The binder covers a patch of an ester cyclase from Actinomycetes made up of an exposed, largely nonpolar loop, the helix that follows it, and the edges of nearby loops and helices. It is a 74-residue minibinder that meets this surface with two helices joined by a loop. All structures here are computed, and every gain or loss in binding is a prediction, with no measurement behind it.

Target sequence: MTDPTSHVNLVRTTLQAADSGDLDGCRAGMHPDLTVTIAGVPTPIVGRENWLGSVAQMAEAFPDLKTTVADVVATGDRVAVRTIITGTHRGAFHGIEATGRPIEVMSNDFYRVENDRIVEGWIVTDTGTLFSQIS

Starting binder: MSEAERLRMEIKILKLKMAMNRGMQQAMRKNAKKYGLEGGDRKPAEYNDRMFSEDMVLYEAELAELQAQLAAAE

A model of the two together, with the target as the first chain:
């Protein structure tokens, strides 16, 4: 019997691991065949290990990265979260060298959970604001 | 908004998409190298790497077209 509270806890824990660059903690919450679709990116990232490349990059660029779950709704195998992402730009990020400037952006994430692992993600992050903050 | 202003905005957005594509591809390459993903686990990595390269070719063609249109509008 799937439990929406269990799925919420899975997503919260996995986002916390991602913030700290704890890739093993991420692996514990992610299906090996994970796919992630990012708004504005035409090709989904296929495979958990490929996605963890992006997780590692983000954690390196923003060592104090913090993803705050502002709201969450879960039903069946789906979890939708509204998050606020904060951090300080301390490393190269998509061709922009560290600026020392803070970021604060919203992201809306929609996840599918299978066998207590995140197996699909659809992420819409306010990328326009992010790049404006570090430019 | 003039045609030129619209085209400049489209070019700015496209350049951001291209920068993200390069960054994500590099991140996937770095992670694959660090963790030694070979054999079966490399197939998804090789697929994504190829598709991101193909997407970049399409972006470069789109950028060239937008830049030509902007030049004609100015």
């Amino acid at each position: 019997m799937t439990d929406p509270t269990s799925h919420v806890n899975l997503v919260r824990t996995t986002l916390q691991a991602a913030d700290s660059g704890d890739l093993d903690g991420c692996r514990a919450g992610m299906h090996p065949d994970l796919t992630v679709t990012i708004a504005g990116v035409p090709t989904p990232i296929v495979g958990r290990e490929n996605w963890l490349g992006s997780v590692a990059q983000m954690a390196e660029a923003f060592p104090d990265l913090k993803t705050t779950v502002a709201d969450v709704v879960a039903t069946g195998d789906r979890v939708a979260v509204r998050t606020i992402i904060t951090g300080t730009h301390r490393g190269a990020f998509h061709g922009i060298e560290a600026t020392g400037r803070p970021i604060e952006v919203m992201s809306n994430d929609f996840y599918r959970v299978e066998n207590d692992r995140i197996v699909e993600g659809w992420i819409v992050t306010d990328t326009g604001t992010l790049f404006s903050q570090i430019s | 908004m003039s045609e030129a202003e619209r085209l400049r905005m489209e070019i700015k957005i496209l350049k951001l998409k291209m920068a993200m594509n390069r960054g994500m591809q590099q991140a996937m390459r770095k992670n694959a190298k660090k963790y030694g993903l070979e054999g079966g686990d490399r197939k998804p990595a090789e697929y994504n790497d190829r598709m991101f390269s193909e997407d970049m070719v399409l972006y470069e063609a789109e950028l060239a077209e937008l830049q030509a249109q902007l030049a004609a509008a100015e």

Each step makes one swap in the template, meaning the best design so far, and is judged against it.

## Step 1: Leu37→Glu

Leu37, in the loop between the binder's helices, rests against the target's Glu49. With Leu37→Glu, the complex is predicted to hold about as well as before.

The new glutamate keeps no steady contact with the target. Binder Tyr35 shifts from target Leu23 to Glu49, and binder Pro44 loses its hold on target Val46. The leucine's contact appears dispensable, perhaps because a loop residue can turn toward solvent. The starting design remains the template.

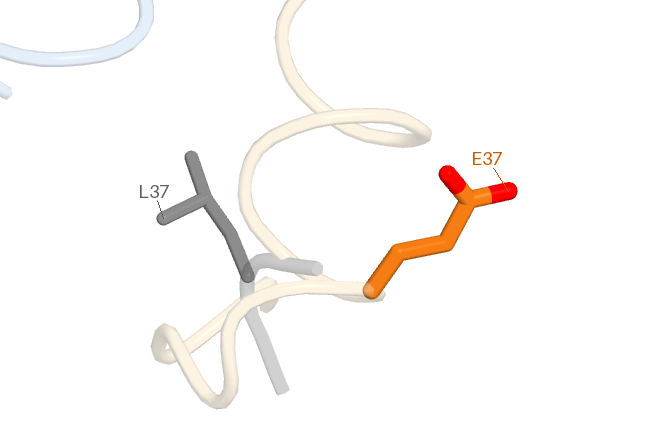
Leu37→Glu with the old binder laid onto the new pose, the old side chain in gray and the new in orange; target residues, blue in these close-ups, are too distant to be drawn here. Throughout, dashed lines are the polar contacts of just the one model drawn; the text goes by what most predictions agree on, which may be fewer bonds.

## Step 2: Asn31→Leu

Asn31, on the binder's first helix, hydrogen bonds to the backbone of target Glu49 and lies against Gly53. For Asn31→Leu, the predicted verdict on binding is strongly unfavorable.

The variant cannot be placed on the target with confidence, so its contacts are unknown. Leucine is close to asparagine in size but has no polar group, and the likely cost is a target backbone group left covered without its hydrogen-bond partner. The template keeps Asn31.

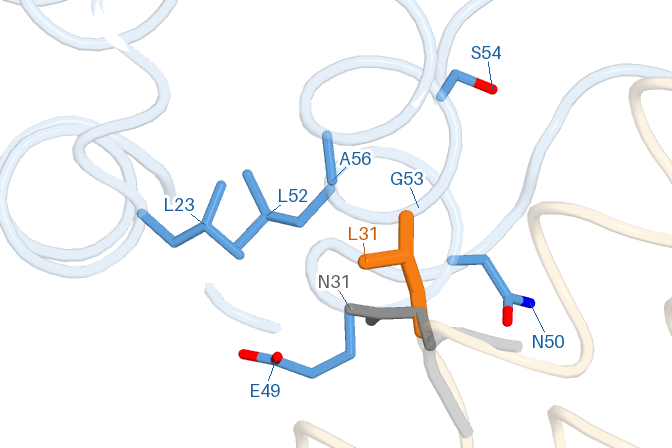
Asn31→Leu laid onto the earlier design's pose, with target residues including Glu49, Asn50, Leu52 and Gly53.

## Step 3: Tyr59→Asn

Tyr59, on the binder's second helix, lies against Pro42 in the target's exposed loop. Tyr59→Asn gives what is expected to be a far poorer binder than the template.

No reliable docking arrangement emerges. Aromatic rings stack well against proline, and a short, polar asparagine probably cannot supply the same reach or flat surface. The swap is dropped.

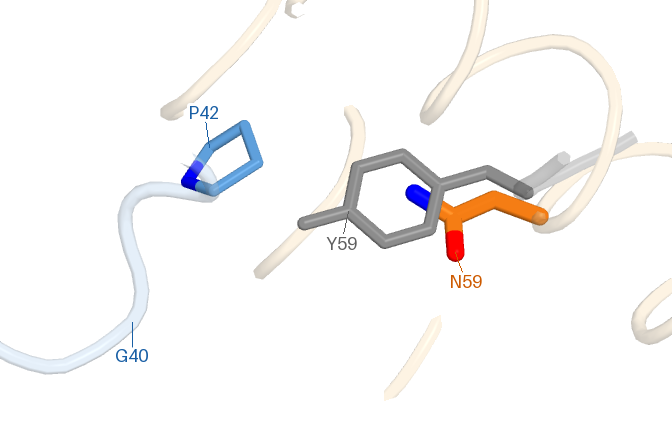
Tyr59→Asn beside target Gly40 and Pro42.

## Step 4: Ala27→Gln

Ala27, on the binder's first helix, sits against Gly53 and Gln57 of the target helix. The Ala27→Gln variant is predicted to bind much less tightly than the template.

Its placement on the target is uncertain. Glycine has no side chain, which lets a neighboring helix come very close, and an alanine methyl group suits such a narrow gap. Glutamine probably needs more room than there is. Ala27 stays.

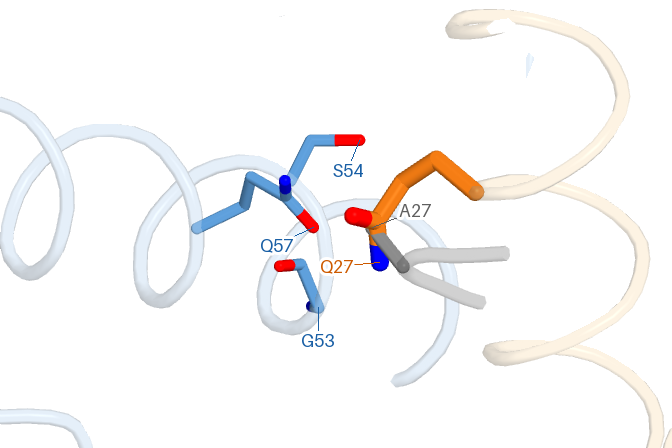
Ala27→Gln with target Gly53, Ser54 and Gln57.

## Step 5: Ala27→Trp

The same binder alanine, facing target Gly53 and Gln57, is now exchanged for the largest aromatic side chain. The model rates Ala27→Trp as severely destabilizing for binding.

Again there is no trustworthy bound structure. Tryptophan offers plenty of nonpolar surface, but that helps only where there is space for it. Its poor showing alongside glutamine points to bulk as the shared problem, and the template is unchanged.

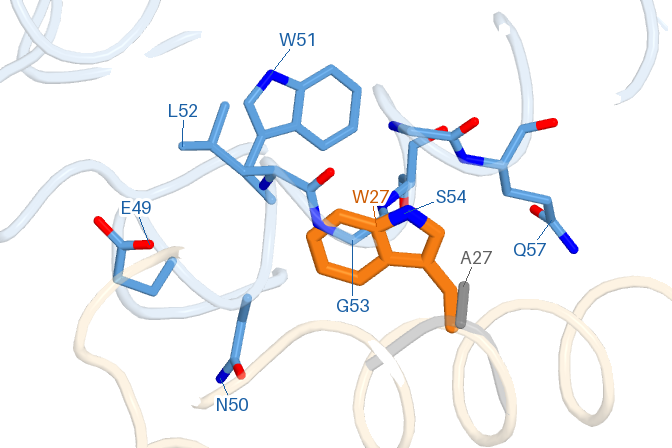
Ala27→Trp laid onto the earlier design's pose, along the target helix at Asn50, Gly53, Ser54 and Gln57.

## Step 6: Ala27→Asn

Asparagine, a shorter relative of glutamine, takes the place of the binder alanine next to target Gly53 and Gln57. Owing to Ala27→Asn, the modelled complex weakens sharply.

This variant also lacks a dependable pose. All three replacements are larger than alanine and all fare badly, whether polar or aromatic, which suggests that the helices meet too closely here for even a modest increase in size. The template retains alanine.

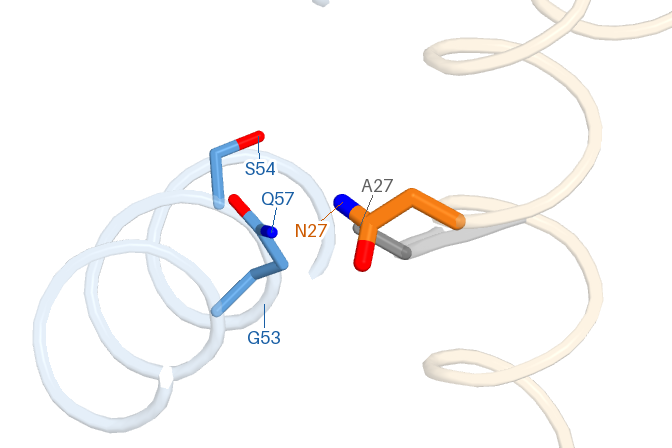
Ala27→Asn with target Gly53, Ser54 and Gln57.

## Step 7: Asn31→His

Binder Asn31 still hydrogen bonds to the backbone of target Glu49 and touches Gly53. Looking at Asn31→His, the computed verdict on binding is favorable.

Histidine keeps the backbone hydrogen bond, adds one to the Glu49 side chain, and lays its ring against Glu49, Leu52 and Gly53. Taken with the leucine result, this suggests that the site needs a hydrogen-bonding group and rewards extra flat surface when that group is present. His31 goes into the template.

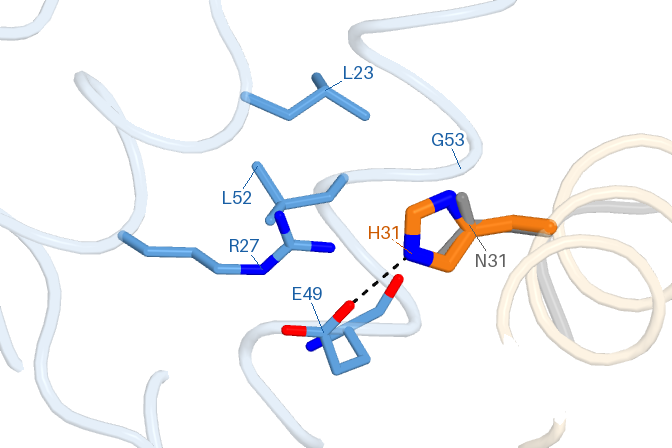
Asn31→His with target Glu49, Leu52 and Gly53, and Leu23 and Arg27 nearby.

## Step 8: Met24→Ile

Met24, on the binder's first helix, contacts Val41 in the target's exposed loop. With Met24→Ile, the design is likely a better binder than the template, according to the prediction.

Isoleucine touches both Val41 and Ile45 of the target, although binder Met20 loses contact with target His94. A compact, branched side chain plausibly fits this nonpolar patch more snugly than a long, flexible methionine, and has less freedom to give up on binding. The template now carries Ile24 and His31.

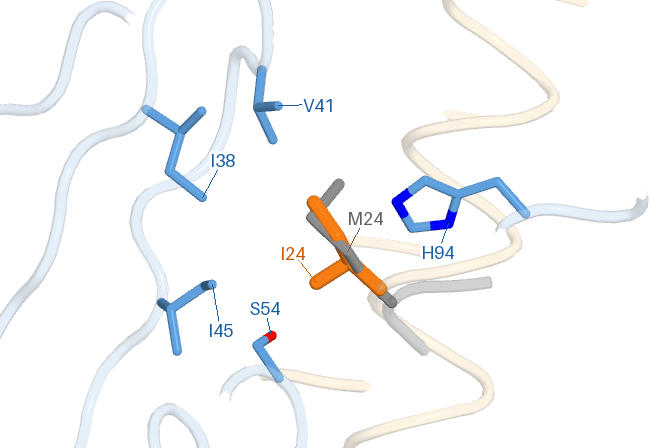
Met24→Ile among target Ile38, Val41, Ile45, Ser54 and His94.

## Step 9: Ala19→Leu

Ala19, on the binder's first helix, only grazes His94 in a target loop. The Ala19→Leu variant is predicted to bind about as tightly as the template.

Leucine reaches target His94 and Phe131, and its backbone hydrogen bonds to His94. Meanwhile, the backbone of binder Gly23 loses its hydrogen bond to target Gln57. The added contacts bring no clear net benefit, and Ala19 is kept.

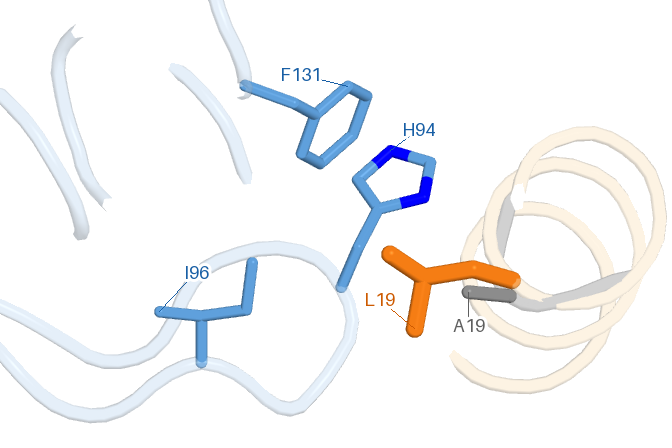
Ala19→Leu with target His94, Ile96 and Phe131.

## Step 10: Asn48→Asp

Asn48, on the binder's second helix, hydrogen bonds to the backbone of target Pro44 and Val46 and to target Asn50, while resting against Ile45 and Val46. Asn48→Asp is computed to be destabilizing for binding.

Only the hydrogen bond to the Val46 backbone survives. The two side chains have nearly the same shape, but asparagine's amide both donates and accepts hydrogen bonds, whereas charged aspartate only accepts. Losing the donor, and bringing a charge close to backbone carbonyls, probably undoes the network. Asn48 stays in the template.

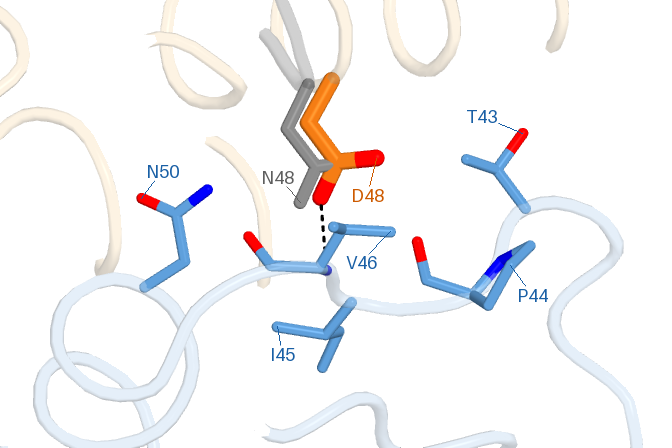
Asn48→Asp against target Thr43, Pro44, Ile45, Val46 and Asn50.

## Step 11: Pro44→Lys

The binder's own Pro44, near the start of its second helix, makes only a glancing contact with target Val46 in the current template. With Pro44→Lys, the complex is predicted to strengthen.

Lysine forms a salt bridge with target Asp33, lies against Val46, and hydrogen bonds through its backbone to Asn50. Its long chain seems well suited to crossing a nonpolar residue and delivering a positive charge to the acid beyond. Binder Asp41 also comes up against target Glu49, a pairing of like charges that does not cancel the gain. Lys44 joins Ile24 and His31 in the template.

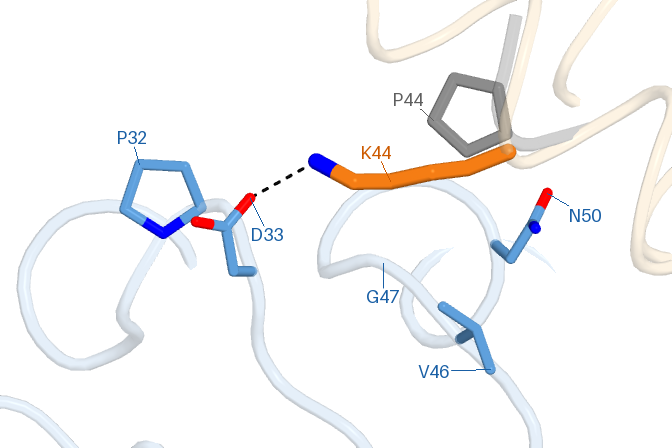
Pro44→Lys with target Pro32, Asp33, Val46, Gly47 and Asn50.

## Step 12: Leu16→Ile

Leu16, on the binder's first helix, leans on target Phe131. For Leu16→Ile, the predicted verdict on binding is neutral.

Isoleucine makes the same contact, and binder Met20 regains its touch on target His94. The phenylalanine ring appears to accept either branching pattern in a nonpolar partner of this size. The template keeps leucine.

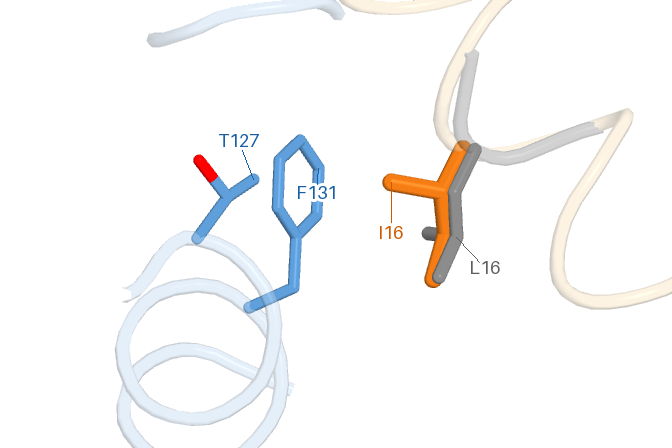
Leu16→Ile beside target Thr127 and Phe131.

## Step 13: Gly23→Ser

Gly23, on the binder's first helix, now just brushes target Gln57 and His94. Gly23→Ser yields a binder expected to be on par with the template.

Serine hydrogen bonds to Gln57 and to both the side chain and backbone of His94, and binder Met20 again meets His94. These contacts do not account for the unchanged outcome, though new hydrogen bonds often merely replace ones made with water. The swap is not carried forward.

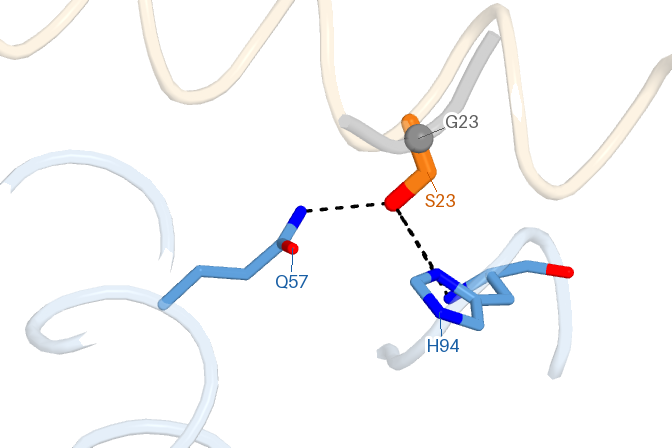
Gly23→Ser with target Gln57 and His94.

## Step 14: Met20→Ser

Met20, on the binder's first helix, lies against Thr127 and Phe131 of the target. In the model, the Met20→Ser variant binds about as tightly as the template.

The small serine is left with only faint contact to target His94 and Phe131. Removing so much nonpolar surface at no evident cost suggests that this end of the interface bears little of the load. Met20 nevertheless remains.

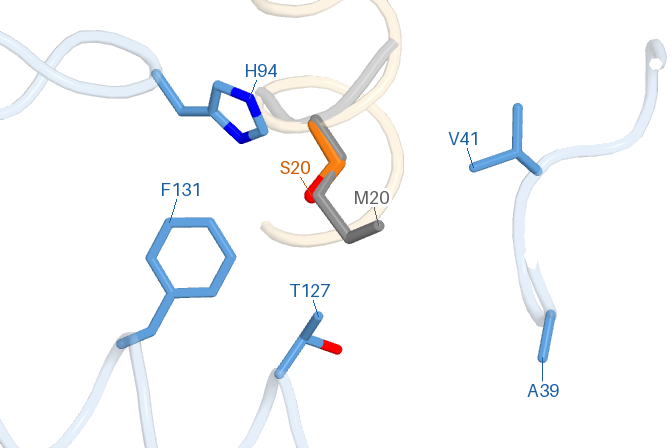
Met20→Ser with target Ala39, Val41, His94, Thr127 and Phe131.

## Step 15: Met51→Leu

Met51, on the binder's second helix, touches Thr43 in the target's exposed loop. Met51→Leu is computed to be neutral for binding.

Leucine preserves the Thr43 contact and adds nothing new. One medium-sized nonpolar side chain seems to cover the threonine as well as another, and the template is unchanged.

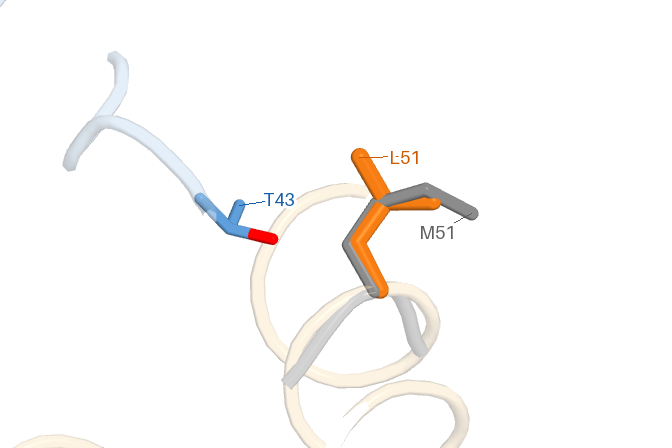
Met51→Leu beside target Thr43.

## Step 16: Tyr35→Glu

Tyr35, toward the end of the binder's first helix, rests on target Leu23. After Tyr35→Glu, the modelled complex holds much as before.

Glutamate forms a salt bridge with target Arg27 but also sits near the negatively charged Glu49. The Leu23 contact disappears, as does the one between binder Lys44 and target Val46. The attraction may simply be offset by the repulsion and lost packing. Tyr35 stays.

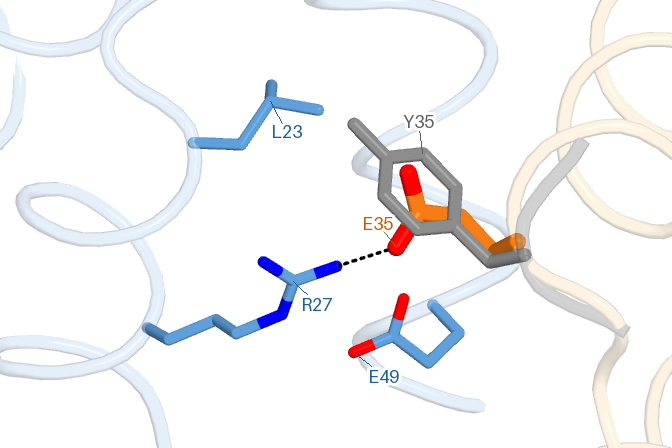
Tyr35→Glu with target Leu23, Arg27 and Glu49.

## Step 17: Met51→Tyr

Binder Met51, with its contact to target Thr43, is this time replaced by an aromatic residue. Looking at Met51→Tyr, the predicted effect on binding is neutral.

Tyrosine also touches just Thr43. Since methionine, leucine and tyrosine perform alike, the position probably has room to spare and little more to grip. The template keeps methionine.

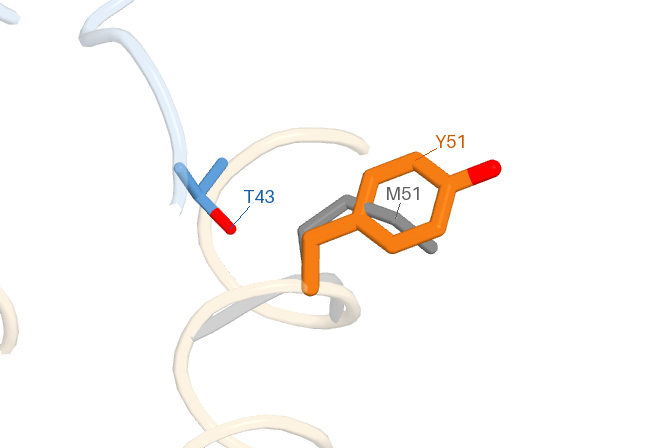
Met51→Tyr beside target Thr43.

## Step 18: Ala19→Leu

Binder Ala19 still makes only marginal contact with target His94, and this swap returns on a template that now includes Lys44. Ala19→Leu is predicted to leave the binder level with the template.

Leucine again reaches target Phe131 and hydrogen bonds through its backbone to His94. The same result on two templates supports the inference that extra contact at this edge adds little. The swap is left out.

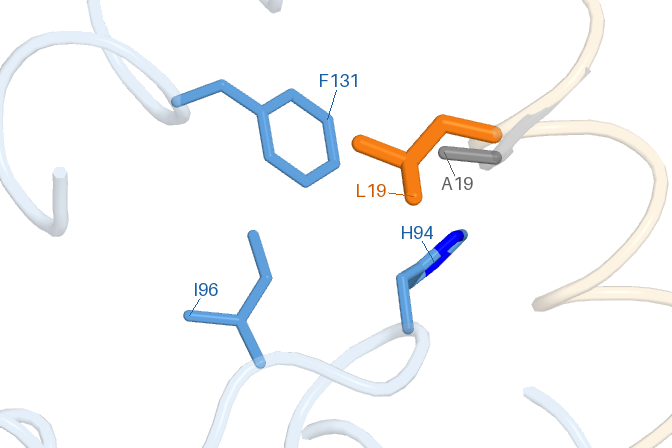
Ala19→Leu with target His94, Ile96 and Phe131.

## The final design

The best design overall carries Met24→Ile + Asn31→His + Pro44→Lys. It is predicted to bind far better than the starting design, and its interface is modelled with confidence.

Final binder: MSEAERLRMEIKILKLKMAMNRGIQQAMRKHAKKYGLEGGDRKKAEYNDRMFSEDMVLYEAELAELQAQLAAAE

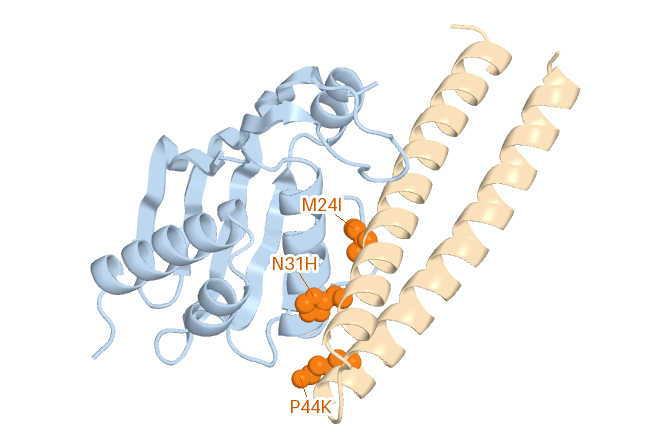
The whole final complex, with the target in pale blue, the binder in pale orange, and side chains that differ from the start as orange spheres.

## What this target wants

The predictions favor a binder that fits closely against the target helix around Gly53 and grips the loop from Val41 to Val46. Along the helix, they favor a small alanine at binder position 27 and, at 31, a histidine that hydrogen bonds to target Glu49 while covering Leu52 and Gly53.

Along the loop, they favor a branched nonpolar isoleucine at binder position 24 for target Val41 and Ile45, an asparagine amide at 48 for the loop backbone and Asn50, and a tyrosine ring at 59 for Pro42. A lysine at 44 extends the grip to target Asp33. The final model also pairs binder Lys30 with target Glu60 and binder Asp55 with target Thr43, though no swap tests these contacts.

Binder positions 16, 19, 20, 23, 35, 37 and 51 tolerate the swaps tried, and added contacts there bring no clear predicted gain. The predictions argue against larger side chains at 27, a purely nonpolar one at 31, a negative charge in place of the amide at 48, and a short polar residue in place of the ring at 59.